# Exploring a minibinder interface with a Desulfovibrio plasmid stabilization protein

The target is a plasmid stabilization protein from Desulfovibrio, or possibly one domain of it.

Target sequence: MKVVWTEAADTDRERIVLFIAADNPHAAIELDALFTAAADSLAALPFRGRIGRVAGTRELVVHKNYILVYGHDALRATLYIKAVVHAALQYPPESVAPDRP

The binder is an 88-residue miniprotein.

Starting sequence: MSTKEQFEALAKALALRAKDRVTFLSDGSFEYVDDNGNEWNFFFTDDPEMPGVFADYFPKDDDGIATQLFIKEMEIDGPNVTLTLKKL

Predicted complex (target, then binder):
């Protein structure tokens, strides 16, 4: 099972880590390591996350404040980390439009 | 007893134990604060390959880091709950 970070998820991760690093570089390094370890754990247990707010995704809580959003492509034996979300922030973004009838 | 029925029984038992320490969330999970101040978020999955009741566990002293637990067995007698856990 491969674990792949999307460009969007890498951007989320970098933004969060850099924000924390401004005041506490050590905590930022530890949080970044936590994100890596949590994502890698999904290779063995791809269904350990709960059903996500966006259809076709799951969410793994890695910290009280942070959730990994991921999708499992069983046909490709690949997990895609799609976003890193702060638990207090809106997800999905408000601009996501519903399907038309 | 189905996984969903086990989850609902657990929620009812913990609410009988300490109603003020159980909070139901819009995603169908619930939060529980135990006697020692540790936080739990209980949920279940209906995945055919991994059905079960799980918790995200936040020990009071762990700086918010989540430990995910599988609820392997539960014994419920009114408000009295005994869980057999497996760390994931």
């Amino acid at each position: 099972m491969k674990v792949v970070w999307t460009e969007a998820a890498d951007t989320d991760r970098e933004r969060i880590v850099l924000f924390i690093a401004a005041d506490n570089p050590h905590a930022a390094i530890e949080l970044d390591a936590l994100f890596t370890a949590a994502a890698d754990s999904l290779a063995a247990l791809p269904f350990r996350g709960r059903i996500g707010r966006v259809a076709g995704t799951r969410e793994l809580v890695v910290h009280k404040n942070y959730i990994l959003v991921y999708g499992h492509d069983a046909l490709r034996a690949t997990l895609y980390i799609k976003a890193v979300v702060h638990a207090a922030l809106q997800y999905p973004p408000e601009s996501v439009a519903p399907d038309r009838p | 007893m189905s996984t969903k029925e086990q989850f609902e029984a657990l929620a009812k038992a913990l609410a009988l134990r300490a109603k003020d320490r159980v909070t139901f969330l819009s995603d169908g999970s619930f939060e529980y604060v135990d006697d020692n101040g540790n936080e739990w978020n209980f949920f279940f999955t209906d995945d055919p390959e991994m059905p079960g009741v799980f918790a995200d566990y936040f020990p009071k002293d762990d700086d918010g880091i989540a430990t995910q637990l599988f609820i392997k067995e539960m014994e419920i007698d009114g408000p009295n709950v005994t869980l057999t856990l497996k760390k994931l």

The site on the target includes a loop carrying Phe47, Arg48 and Arg50, a strand running through Val61, Val62 and His63 toward Lys64, and the helical residue Leu34. It mixes positive charges with hydrophobic patches and accessible backbone groups. All structures and outcomes here are computed predictions, plausible but unverified by experiment.

## Around the target strand and the binder's C terminus

Design 1 combines F58W and I65L. The predicted interaction with the target suffers badly. In the starting design, binder Phe58 on strand 4 lies against target Val61 and Lys64, while binder Ile65 reaches from a loop to target Leu34. The variant cannot be placed reliably on the target. The larger ring or the altered branching may spoil the fit, but their effects cannot be separated.

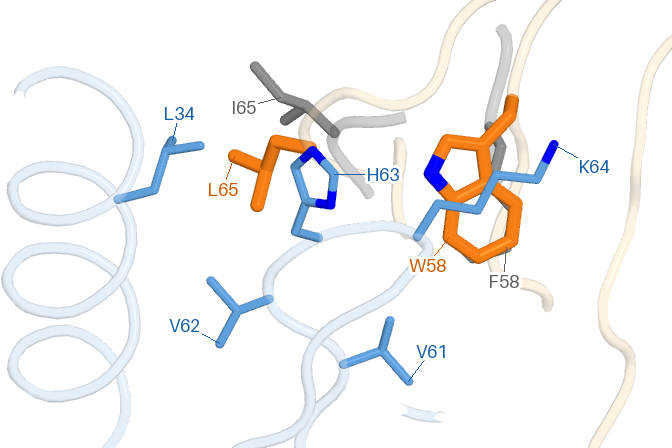
F58W and I65L near target Leu34, Val61 and Lys64, with old side chains in gray, new ones in orange and target residues in blue. Here and below, any dashes link polar atoms that lie close in one sampled model; the description keeps to bonds found in a majority of the models.

Design 2 makes I65W alone. Per the model, binding moves downward relative to the start. Tryptophan still rests on target Leu34, as isoleucine does, so the contacts do not explain the loss. A compact side chain may simply suit this loop better.

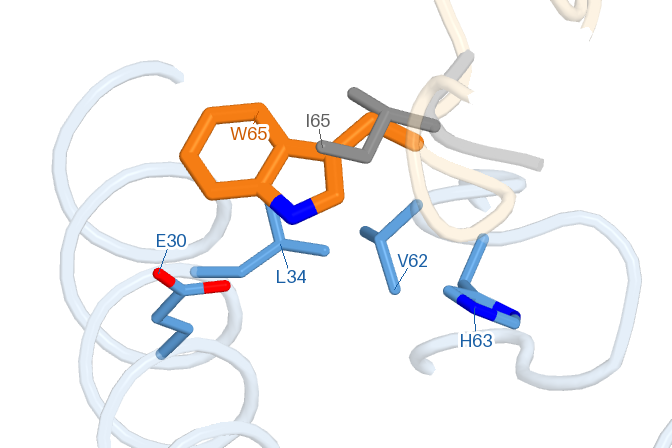
I65W beside target Glu30, Leu34, Val62 and His63.

Design 3 pairs E39W with L88F. The predicted effect on binding is strongly negative. Binder Glu39 on strand 3 forms a salt bridge with target Lys64, and the binder's terminal Leu88 only grazes target Leu45 and Arg48. No dependable complex emerges for the variant. Losing the charge pair is a plausible cause, though the terminal ring may contribute.

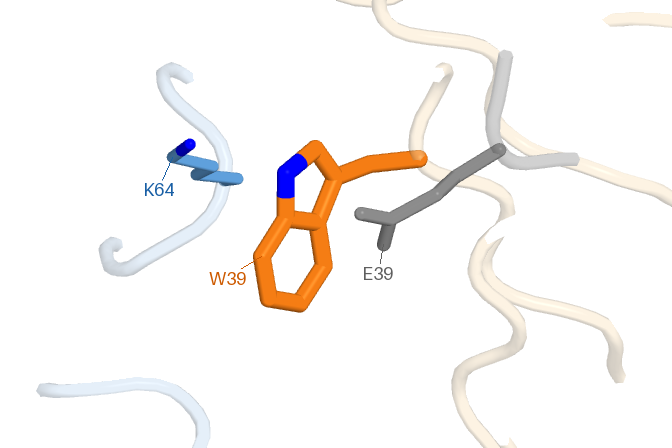
E39W opposite target Lys64.

Design 4 is L88D, a change that seems to hurt predicted binding severely. Leucine's light contact with target Leu45 and Arg48 gives little warning of this, and the variant's placement is too uncertain to interpret. A nearby target arginine is apparently not enough to make an acid welcome.

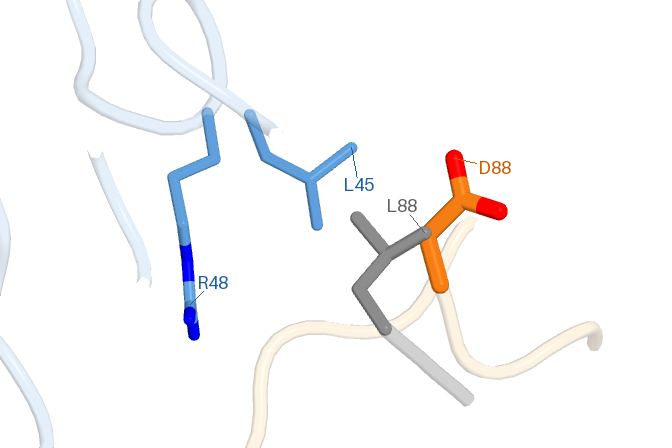
L88D near target Leu45 and Arg48.

## The sheet facing target Arg48 and Arg50

Design 5 carries D56R and F58Q, both on strand 4. The modelled interaction suffers greatly. Binder Asp56 pairs with target Arg50 and, like binder Phe58, touches target Val61. The variant has no convincing bound arrangement. Repulsion between arginines, loss of the aromatic surface, or both could be responsible.

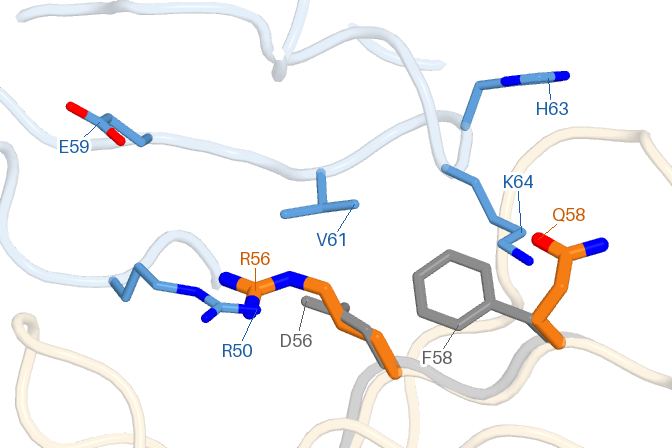
D56R and F58Q, with the variant laid onto the earlier design's pose, near target Arg50, Val61 and Lys64.

Design 6 combines F43Y and Q68N. Computed binding moves upward from the start, and this becomes the working design. On binder strand 3, Tyr43 lies against target Arg50 just as phenylalanine does. On strand 5, binder Gln68 touches target Arg48 and hydrogen-bonds to its side chain and backbone, whereas the shorter Asn68 bonds to the backbone of target Val61. Binder Leu88 also settles against target Arg48. The shorter amide may fit better, but neither substitution is tested alone.

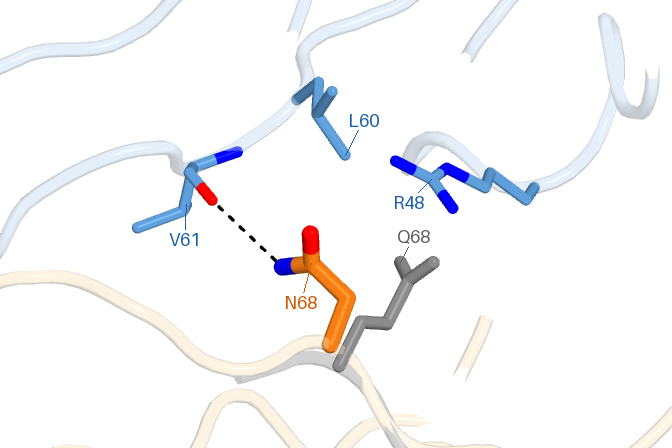
Q68N among target Arg48, Leu60 and Val61.

Design 7 introduces N41E on strand 3. Its predicted effect is roughly neutral, and binder Asn41 stays. A hydrogen bond to target Arg50 becomes a salt bridge. That arginine already pairs with binder Asp27 and Asp56 in the starting complex, so another acid may add too little to repay the cost of shedding water.

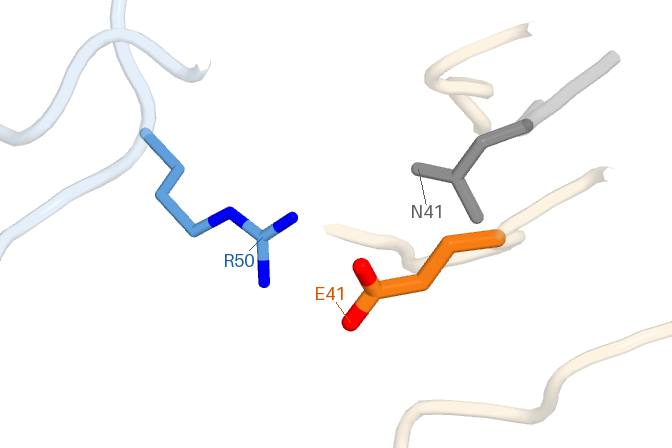
N41E beside target Arg50.

Design 8 makes T45E, further along strand 3. The change seems to help in the model and is carried forward. Binder Thr45 has no consistent partner, while Glu45 lies against target Arg50 and Ile51 and hydrogen-bonds to the Ile51 backbone. The longer side chain probably helps by reaching a backbone group that threonine leaves unused.

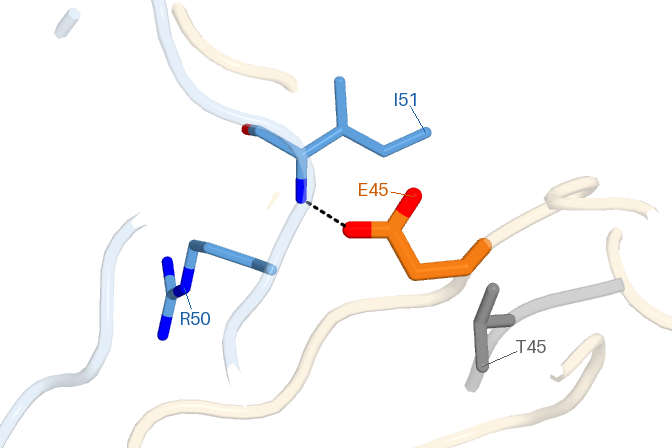
T45E next to target Arg50 and Ile51.

## Aromatic positions and the flanking loops

Design 9 pairs Y43W with I65W. The predicted interaction suffers heavily compared with the working design. Binder Trp43 keeps the contact with target Arg50, and binder Trp65 extends beyond target Leu34 to Leu31 and His63. Binder Glu45 even gains a salt bridge to target Arg58. These added contacts do not account for the decline, although it agrees with the loss from I65W alone.

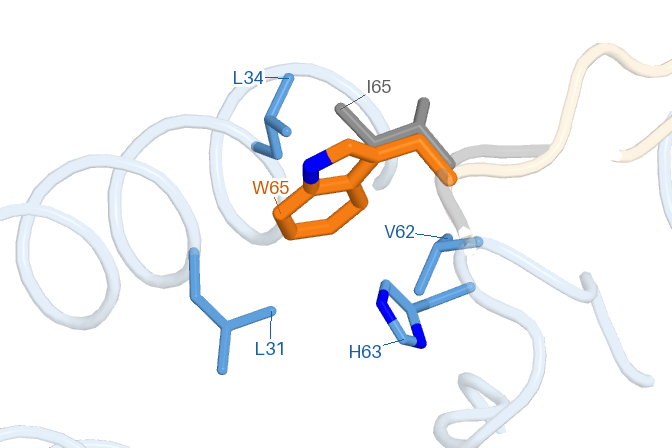
I65W with target Leu31, Leu34, Val62 and His63.

Design 10 combines D47E and N68V. Per the model, binding moves sharply downward. In the working design, binder loop residue Asp47 touches target Ile51 and pairs with target Arg58, while binder Asn68 now hydrogen-bonds to target Arg48 as well as the Val61 backbone. The variant's position on the target is unresolved. Valine's side chain cannot make those hydrogen bonds, which may matter, but this pair does not isolate it.

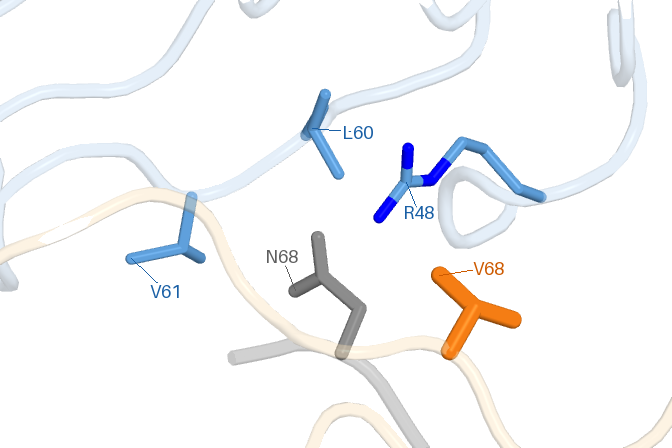
N68V near target Arg48, Leu60 and Val61.

Design 11 is Y43I, and its computed effect on binding is negative. Isoleucine still touches target Arg50, but binder Glu45 loses its bond to the target Ile51 backbone, and binder Met50 leaves target Phe47. A flat, six-membered ring may lie along the arginine in a way that supports the surrounding contacts better than a branched side chain does.

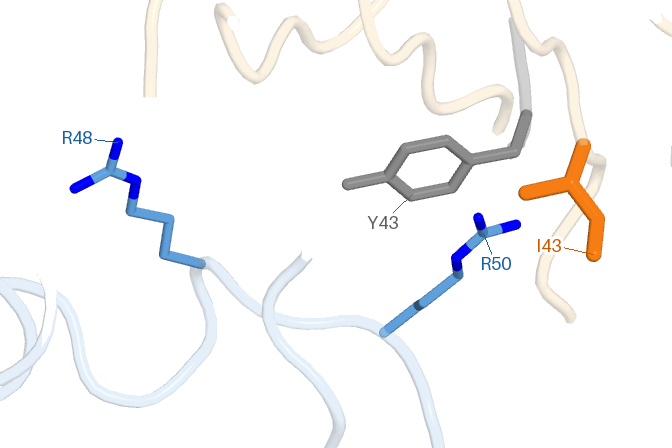
Y43I beside target Arg48 and Arg50.

Design 12 carries F58Y and L88F. Together they seem to hurt predicted binding greatly. Binder Tyr58 retains the packing against target Val61 and Lys64, and binder Phe88 keeps leucine's contact with target Arg48 while adding a hydrogen bond through its own backbone. Nothing in these contacts explains the loss, and either substitution could cause it.

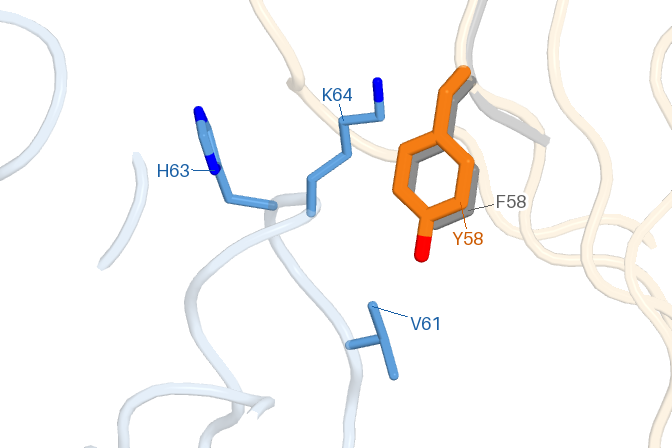
F58Y near target Val61, His63 and Lys64.

Design 13 introduces A66Y. The modelled interaction suffers severely. Binder Ala66 sits in a loop against target Val61 and Val62, with a backbone-to-backbone hydrogen bond to Val62. With tyrosine, no trustworthy binding mode appears. Backbone pairing brings the chains close together, probably leaving too little room for a large ring.

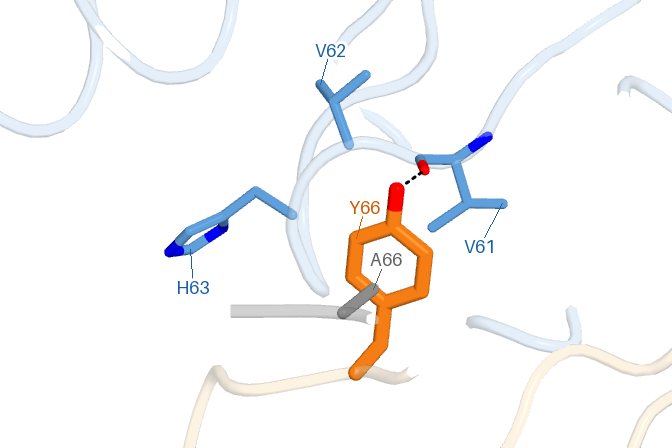
A66Y alongside target Val61, Val62 and His63.

## Along the target loop and across to Lys64

Design 14 combines Y43F and F54R. Predicted binding moves upward, and both substitutions enter the working design. Binder position 43 returns to phenylalanine and stays against target Arg50. On strand 4, binder Phe54 has no stable target contact, whereas Arg54 hydrogen-bonds to the backbone of target Phe47 and Arg48. These bonds may outweigh the like charge of nearby target Arg58, although the gain belongs to the pair of substitutions.

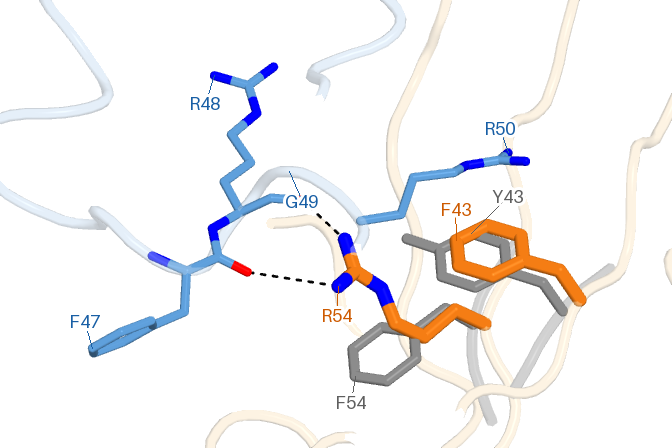
F54R and Y43F by target Phe47, Arg48, Gly49 and Arg50.

Design 15 makes D47E alone. The predicted effect is positive, and the substitution is kept. Binder Glu47 still touches target Ile51 but gives up aspartate's salt bridge to target Arg58, which now pairs with binder Glu45. The extra length may let the neighbouring acids arrange themselves more favorably. This also casts suspicion on N68V in design 10, though the background sequence differs.

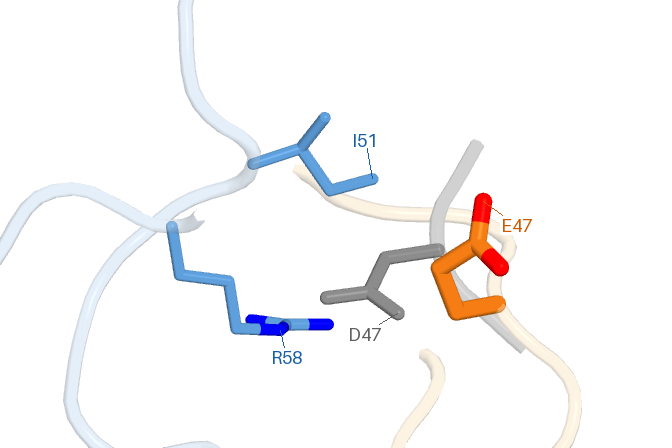
D47E near target Ile51 and Arg58.

Design 16 is F58P, which seems to hurt computed binding badly and is not kept. Proline touches target Lys64 but loses phenylalanine's contact with target Val61. The salt bridge from binder Glu39 to target Lys64 also disappears, while binder Ala66 gains contact with target His63. Proline offers less surface and lacks a backbone amide hydrogen, so it may weaken packing and disturb strand 4.

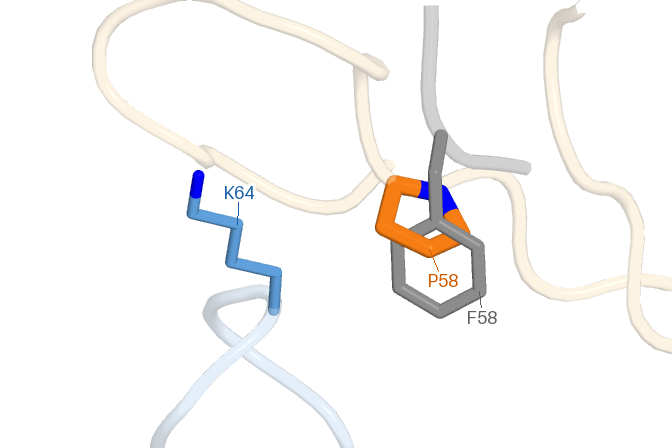
F58P beside target Lys64, with the old binder laid onto the new pose.

## The whole interface

The best overall is design 15, which differs from the start by T45E, D47E, F54R and Q68N. It is predicted to bind far better than the starting design, and its interface is modelled with confidence.

Final sequence: MSTKEQFEALAKALALRAKDRVTFLSDGSFEYVDDNGNEWNFFFEDEPEMPGVRADYFPKDDDGIATNLFIKEMEIDGPNVTLTLKKL

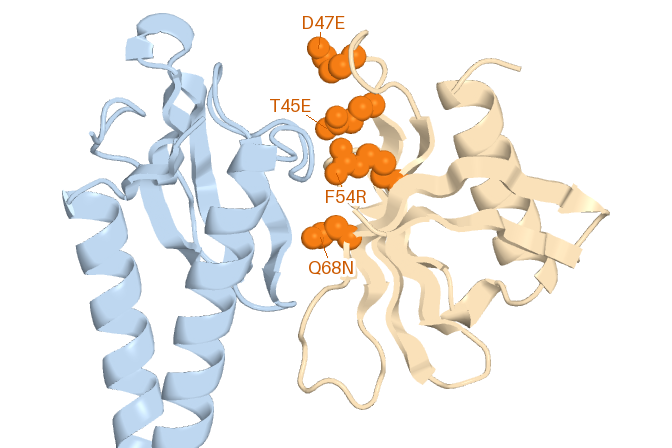
The whole final complex, with the target in pale blue, the binder in pale orange and side chains that differ from the start as orange spheres.

The predictions favor a binder that meets this target's positive charges with acids: Asp27 and Asp56 for target Arg50, and Glu39 for target Lys64. They also favor polar side chains that reach the target's backbone. Binder Glu45 does so at target Ile51, with Glu47 packed alongside. Binder Arg54 reaches target Phe47 and Arg48, and binder Asn68 reaches target Val61, though each arrives with another substitution.

For packing, the model prefers phenylalanine or tyrosine at binder position 43 against target Arg50, and phenylalanine at 58 against target Val61 and Lys64. It favors isoleucine at binder position 65 by target Leu34, and a small alanine at 66, where the backbones pair.

The predictions argue against enlarging binder position 65 or 66, and against isoleucine at 43, proline at 58 or aspartate at 88. Paired substitutions also suggest caution about removing the acids at 39 and 56, while an extra acid at 41 brings no clear predicted gain.